Designing an antibody Fv against a rhodanese-like domain

How can one binding surface suit acidic, basic and nonpolar side chains that lie close together? That is the problem at this site on a rhodanese-like domain-containing protein from Lachnospiraceae, where a charge that complements one target residue may repel its neighbour.

Target sequence: MRFETISANELDFYINNNNYLIVDLREEEDYVKSHITGAIYMDYDLIESNSIELPSNKIIILYCDRGGLSLMAAKKMSVMGYRTISVVGGFNSYHGKNLT

Starting Fv: VH: DVQLQESGPSLVKPSQTLSLTCSVTGDSVTRGLWSWIRKFPGNRLEYMGYVRSDGDTYYNPSLKSRISITRDTSKNQYYLDLNSVTTEDTATYYCANTAKGYWGQGTLVTVSA VL: DIVLTQSPATLSVTPGNSVSLSCRASQSIEDFLHWYQQKSHESPRLLIKYASTRVSGIPSRFSGSGSGTDFTLSINSVETEDFGMYFCQQLDDEPFTFGGGTKLEIK

All structures and changes in binding here come from computation, not experiment. Numbering is sequential along each chain, rather than by an antibody scheme. Binder residues are labelled heavy-chain or light-chain, and unlabelled numbered residues belong to the target. Each variant is built on the reference, the best design so far, and compared with it.

1. Is methionine in place of heavy-chain Ser53, with asparagine in place of light-chain Phe32, neutral for binding? The CDR-H2 serine hydrogen-bonds to the Gly81 backbone, and the CDR-L1 phenylalanine lies against Met72, Lys75 and Lys76. Result: No, it is predicted to be beneficial, and becomes the reference. Methionine spreads over Ser56, Gly81 and Tyr82, while asparagine only grazes Lys76. The added loop packing may outweigh the lost aromatic contacts, though neither edit is tested alone.

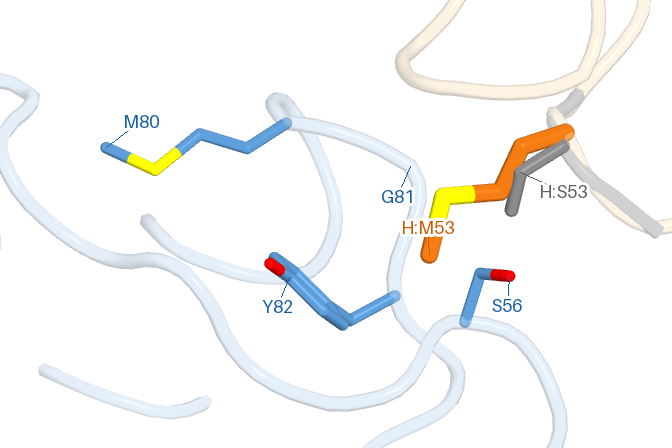
Methionine (new, orange) in place of heavy-chain Ser53 (old, gray), with target Ser56, Gly81 and Tyr82 (blue). Dashes in these pictures mark polar contacts in a single prediction; the text goes by what most predictions agree on, which may be fewer bonds.

2. Does asparagine in place of heavy-chain Tyr50, with serine in place of light-chain Asp31, favour binding or disfavour it? The tyrosine brushes Arg2, and the aspartate, near Glu48, forms a salt bridge with Lys76. Result: Strongly disfavours it, as modelled. Asparagine hydrogen-bonds to Arg2 and serine to Lys76, while other Arg2 contacts shift toward the heavy chain. Trading the Lys76 charge pair for a hydrogen bond may contribute to the loss.

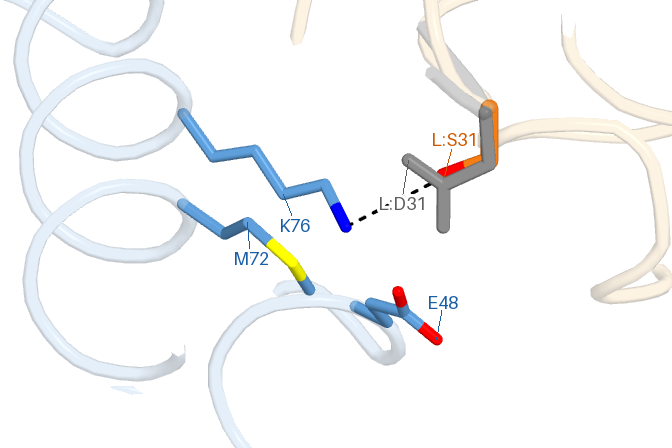
Serine in place of light-chain Asp31, with target Glu48, Met72 and Lys76.

3. Is the variant with asparagine in place of heavy-chain Asp54 and aspartate in place of light-chain Glu30 better than the reference, worse or the same? The original acids pair with Arg83 and Lys75, respectively. Result: Worse, by prediction. Asparagine still touches Arg83 but carries no charge, and the shorter aspartate has no lasting contact. Losing both salt bridges together is a plausible cause.

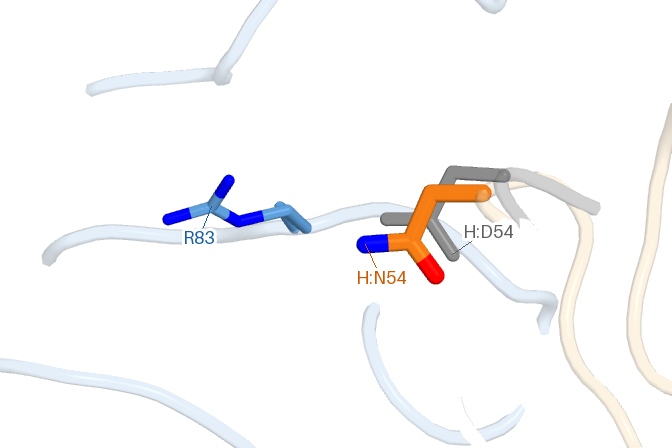
Asparagine in place of heavy-chain Asp54, with target Arg83.

4. Is valine in place of heavy-chain Met53, with tyrosine in place of light-chain Asn32, a neutral change? The methionine covers Ser56, Gly81 and Tyr82, and the asparagine grazes Lys76. Result: No, it is computed to be very detrimental. Tyrosine meets Lys75 and Val79, but valine misses Tyr82 and heavy-chain Leu33 leaves Val79. The new ring apparently cannot make up for the reduced heavy-chain packing.

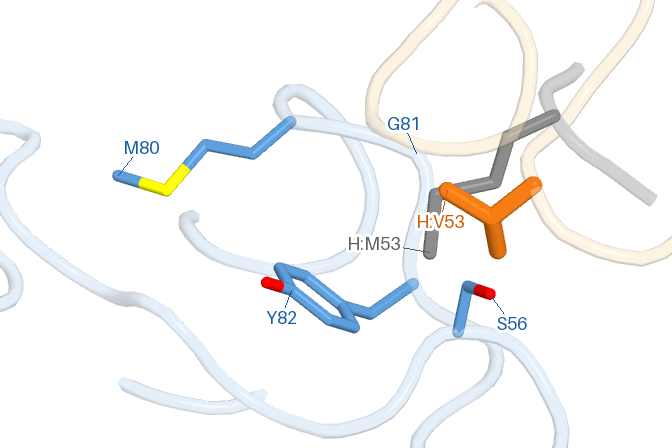
Valine in place of heavy-chain Met53, with target Ser56, Gly81 and Tyr82.

5. Does glutamine in place of heavy-chain Arg52, with aspartate in place of light-chain Glu94, help or hinder binding? The arginine hydrogen-bonds to the Arg2 backbone and rests against Gly81 and the like-charged Arg83. The CDR-L3 glutamate packs and pairs with Arg2. Result: Hinders it, in the prediction. Glutamine scarcely reaches Arg2, aspartate keeps only the salt bridge, and light-chain Asp92 loses its backbone bond to Arg2. A looser hold on Arg2 may be responsible.

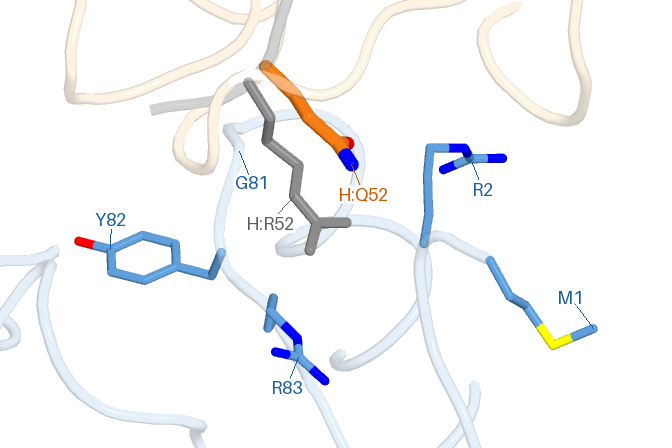
Glutamine in place of heavy-chain Arg52, with target Arg2, Gly81 and Arg83.

6. Is binding better, worse or the same with glycine in place of heavy-chain Ala99 and aspartate in place of light-chain Glu30? The CDR-H3 alanine sits against Val79 and Met80, and the glutamate pairs with Lys75. Result: About the same, as computed, so the reference stays. Glycine skims Asn50 and Val79, and aspartate hardly reaches Lys75. Neither the methyl group nor this salt bridge seems essential.

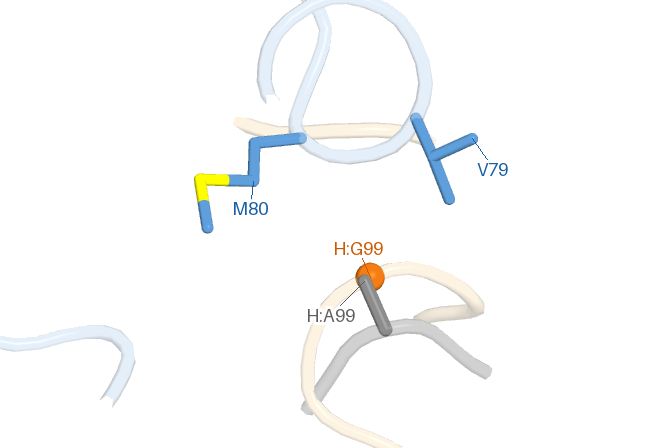
Glycine in place of heavy-chain Ala99, with target Val79 and Met80.

7. Is serine in place of heavy-chain Arg52, with arginine in place of light-chain Asn32, neutral for binding? The existing arginine contacts Arg2, Gly81 and Arg83, and the asparagine grazes Lys76. Result: No, a large loss is predicted. Serine hydrogen-bonds to Arg2, but light-chain Asp92 and Phe96 lose their contacts with it. The new arginine lies against Lys75 and Lys76, where charge repulsion probably adds to the damage.

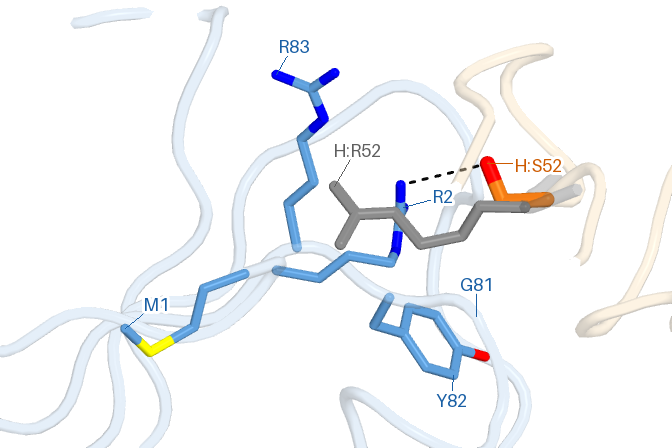
Serine in place of heavy-chain Arg52, with target Arg2, Gly81 and Arg83.

8. Does leucine in place of heavy-chain Tyr50, with tyrosine in place of light-chain Phe96, favour binding or disfavour it? The existing tyrosine brushes Arg2, and the phenylalanine packs against Arg2 and Val79. Result: It is expected to disfavour it greatly. Leucine finds no stable partner, the new tyrosine keeps only Val79, and heavy-chain Arg52 shifts from Arg2 and Gly81 to Ser78. The cost may lie in this rearrangement or in placing a hydroxyl near a nonpolar patch.

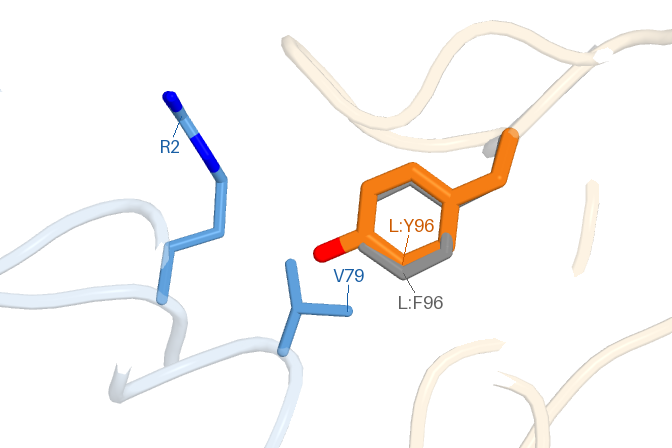
Tyrosine in place of light-chain Phe96, with target Arg2 and Val79.

9. Is the variant with alanine in place of heavy-chain Gly32 and asparagine in place of heavy-chain Arg52 better, worse or the same? The CDR-H1 glycine skims Met80 and Gly81, and the arginine contacts Arg2, Gly81 and Arg83. Result: Much the same by prediction, and it is not kept. Alanine adds little, and asparagine retains only Gly81. A new hydrogen bond between the backbones of heavy-chain Leu33 and target Met80 may offset the losses.

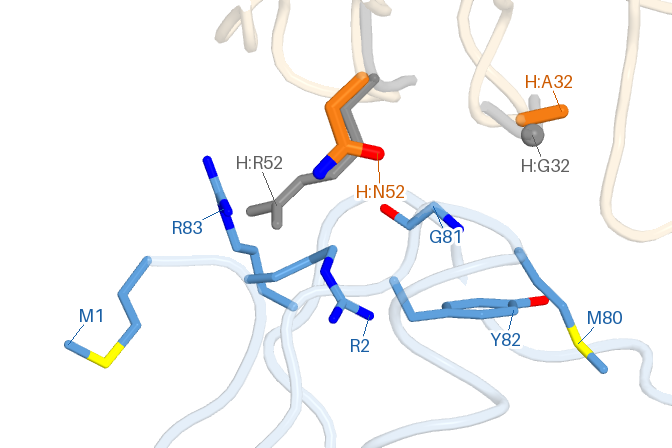
Asparagine in place of heavy-chain Arg52 and alanine in place of heavy-chain Gly32, with target Arg2, Met80 and Gly81.

10. Is glycine in place of heavy-chain Arg52, with methionine in place of light-chain Tyr50, a neutral change? The arginine spans Arg2, Gly81 and Arg83, and the CDR-L2 tyrosine lies on Glu48 and Lys76. Result: No, it is modelled as detrimental. Glycine just brushes Arg2, methionine keeps only Lys76, and light-chain Glu30 loses its salt bridge. Other heavy-chain residues engage Arg2, but seemingly too little to compensate.

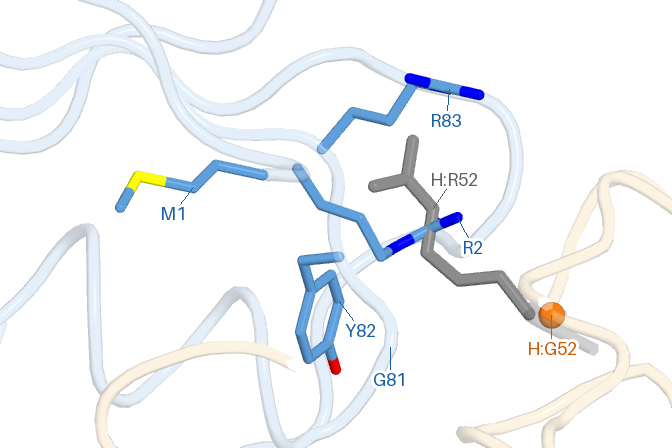
Glycine in place of heavy-chain Arg52, with target Arg2, Gly81 and Arg83.

11. Does isoleucine in place of heavy-chain Thr98, with tryptophan in place of light-chain Tyr50, favour binding or disfavour it? The CDR-H3 threonine has no consistent target contact, and the tyrosine lies on Glu48 and Lys76. Result: Favours it, as computed, and both edits join the reference. Isoleucine reaches Val79, while tryptophan keeps both of the tyrosine's partners. Either the added nonpolar contact or the broader ring could explain the gain.

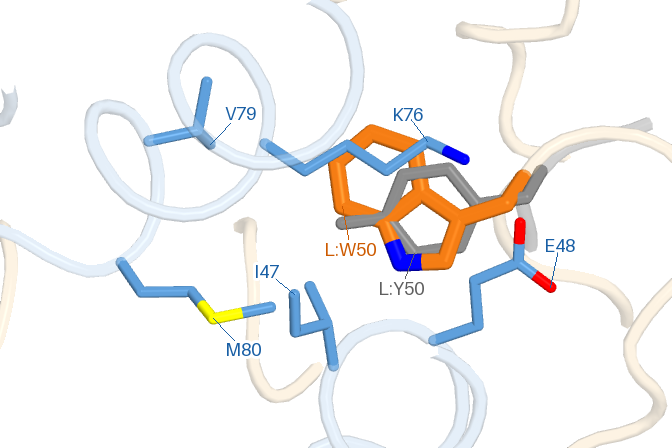
Tryptophan in place of light-chain Tyr50, with target Glu48 and Lys76.

12. Is binding better, worse or the same with valine in place of heavy-chain Leu33 and isoleucine in place of heavy-chain Met53? The leucine touches Val79, and the methionine covers Ser56, Gly81 and Tyr82. Result: Predicted to be worse. Valine meets Met1 instead, isoleucine keeps only Ser56, and heavy-chain Ile98 leaves Val79. These side chains branch close to the backbone and probably lack the necessary reach.

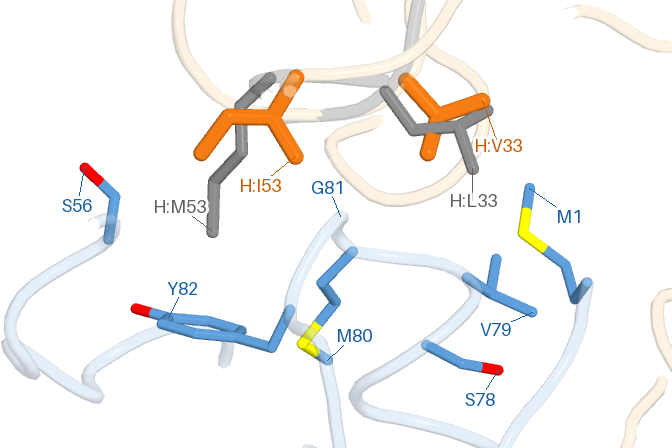
Valine in place of heavy-chain Leu33 and isoleucine in place of heavy-chain Met53, with target Met1, Ser56, Val79 and Tyr82.

13. Is tryptophan in place of heavy-chain Tyr50, with glutamine in place of light-chain Glu30, neutral for binding? The tyrosine now has no lasting target contact, and the glutamate pairs with Lys75. Result: Yes, roughly neutral in the prediction, so the reference stands. Tryptophan grazes Arg2, glutamine skims Met72 and Lys75, and heavy-chain Asp54 loses its bridge to Arg83. The glutamate's salt bridge again appears dispensable.

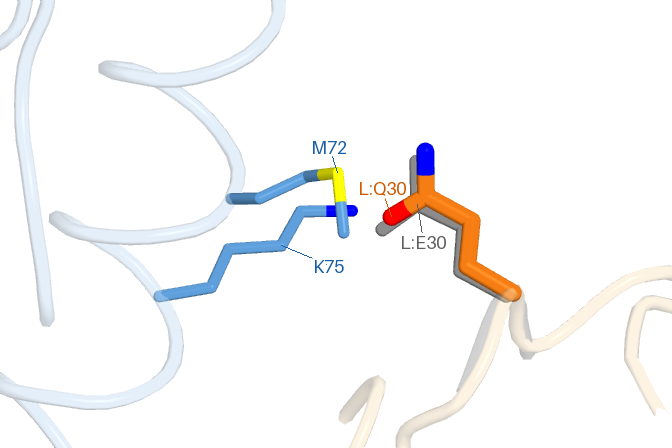
Glutamine in place of light-chain Glu30, with target Met72 and Lys75.

14. Does tryptophan in place of light-chain Asp31, with phenylalanine in place of light-chain Asp93, help or hinder binding? The first aspartate pairs with Lys76, and the second lightly touches Arg2. Result: Hinders it severely, as modelled. Tryptophan lies against Met72 and Lys76, phenylalanine finds no steady partner, and light-chain Lys49 lets go of Ser49. As in variant 2, the missing acid beside Lys76 is a likely factor, though its removal is never tested alone.

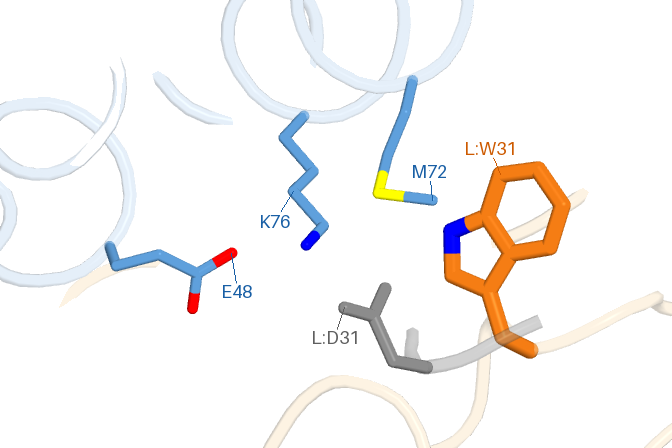
Tryptophan in place of light-chain Asp31, with target Glu48, Met72 and Lys76.

15. Is the variant with isoleucine in place of heavy-chain Leu33 and tryptophan in place of heavy-chain Asp56 better, worse or the same? The leucine rests on Val79, and the aspartate brushes Arg83. Result: Computed to be worse. Isoleucine touches Val79 and Gly81, tryptophan makes no stable contact, and heavy-chain Asp54 loses its bridge to Arg83. Variant 13 tolerates losing that bridge, so the contacts do not clearly explain this outcome.

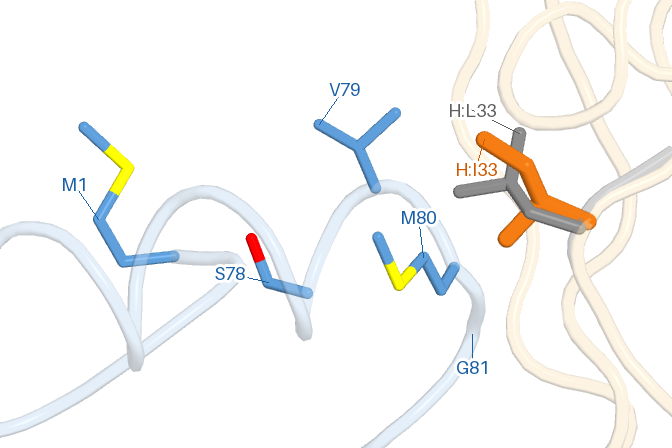
Isoleucine in place of heavy-chain Leu33, with target Val79 and Gly81.

16. Is threonine in place of light-chain Lys49, with arginine in place of light-chain Thr53, a neutral change? The framework lysine hydrogen-bonds to the backbones of Glu48 and Ser49, and the CDR-L2 threonine grazes Glu48. Result: No, it is predicted to be beneficial, and both edits are carried forward. The new threonine only skims Glu48, but arginine packs against Glu48 and Ser49, bonds to the Glu48 backbone and forms a salt bridge with Asp45. It seems to take over much of the lysine's role while adding a charge pair. Elsewhere, the heavy-chain Ala99 backbone gains a hydrogen bond to target Asn50.

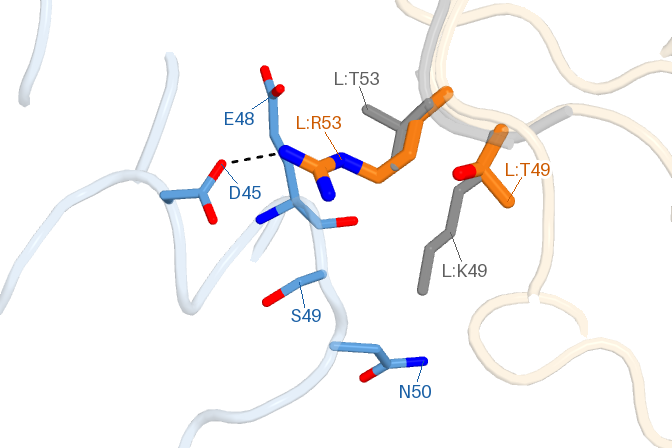
Arginine in place of light-chain Thr53 and threonine in place of light-chain Lys49, with target Asp45, Glu48 and Ser49.

17. Does arginine in place of light-chain Trp50, with lysine in place of light-chain Arg53, favour binding or disfavour it? The tryptophan covers Glu48 and Lys76, and the existing arginine holds Asp45, Glu48 and Ser49. Result: Strongly disfavours it, by prediction. The new arginine keeps the tryptophan's partners but brings positive charge beside Lys76, while lysine misses Asp45 and scarcely reaches Glu48. Repulsion and lost bonds probably both contribute.

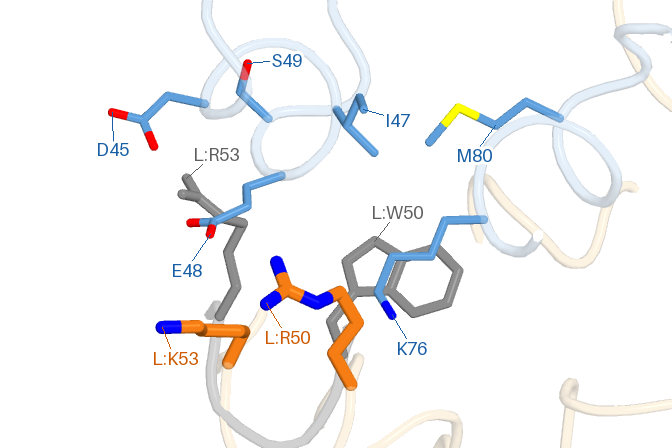
Arginine in place of light-chain Trp50 and lysine in place of light-chain Arg53, with target Asp45, Glu48 and Lys76.

The best design overall is variant 16: VH: DVQLQESGPSLVKPSQTLSLTCSVTGDSVTRGLWSWIRKFPGNRLEYMGYVRMDGDTYYNPSLKSRISITRDTSKNQYYLDLNSVTTEDTATYYCANIAKGYWGQGTLVTVSA VL: DIVLTQSPATLSVTPGNSVSLSCRASQSIEDNLHWYQQKSHESPRLLITWASRRVSGIPSRFSGSGSGTDFTLSINSVETEDFGMYFCQQLDDEPFTFGGGTKLEIK

It gathers the edits of variants 1, 11 and 16: heavy-chain Met53 and Ile98, and light-chain Asn32, Thr49, Trp50 and Arg53. It is predicted to bind far better than the starting Fv, and its interface is modelled with confidence.

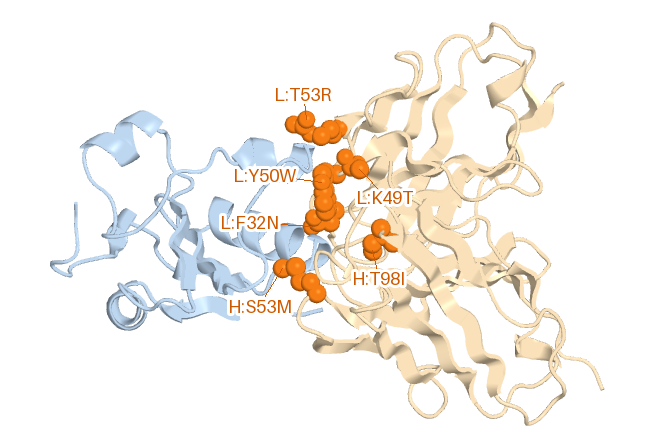
The final complex, with the target pale blue, the binder pale orange and side chains that differ from the start as orange spheres.

What does this target want from a binder? The edits come in pairs, so preferences at single positions are inferences. Over the stretch from Val79 to Tyr82, the predictions favour nonpolar side chains with enough reach. Heavy-chain Leu33 and Ile98 and light-chain Leu91 and Phe96 surround target Val79, while the long, flexible heavy-chain Met53 extends to target Tyr82.

At the charged parts of the site, they favour an acid at light-chain position 31 for Lys76, a broad aromatic ring at light-chain position 50 across Glu48 and Lys76, and arginine at light-chain position 53 for Asp45. Light-chain position 30 and heavy-chain position 99 appear more forgiving.

The predictions argue against positive charge beside Lys75 and Lys76, valine or isoleucine at heavy-chain positions 33 and 53, and removing the aromatic ring at heavy-chain position 50. They also suggest keeping heavy-chain Arg52, since of the variants that replace it, only the one with asparagine holds level.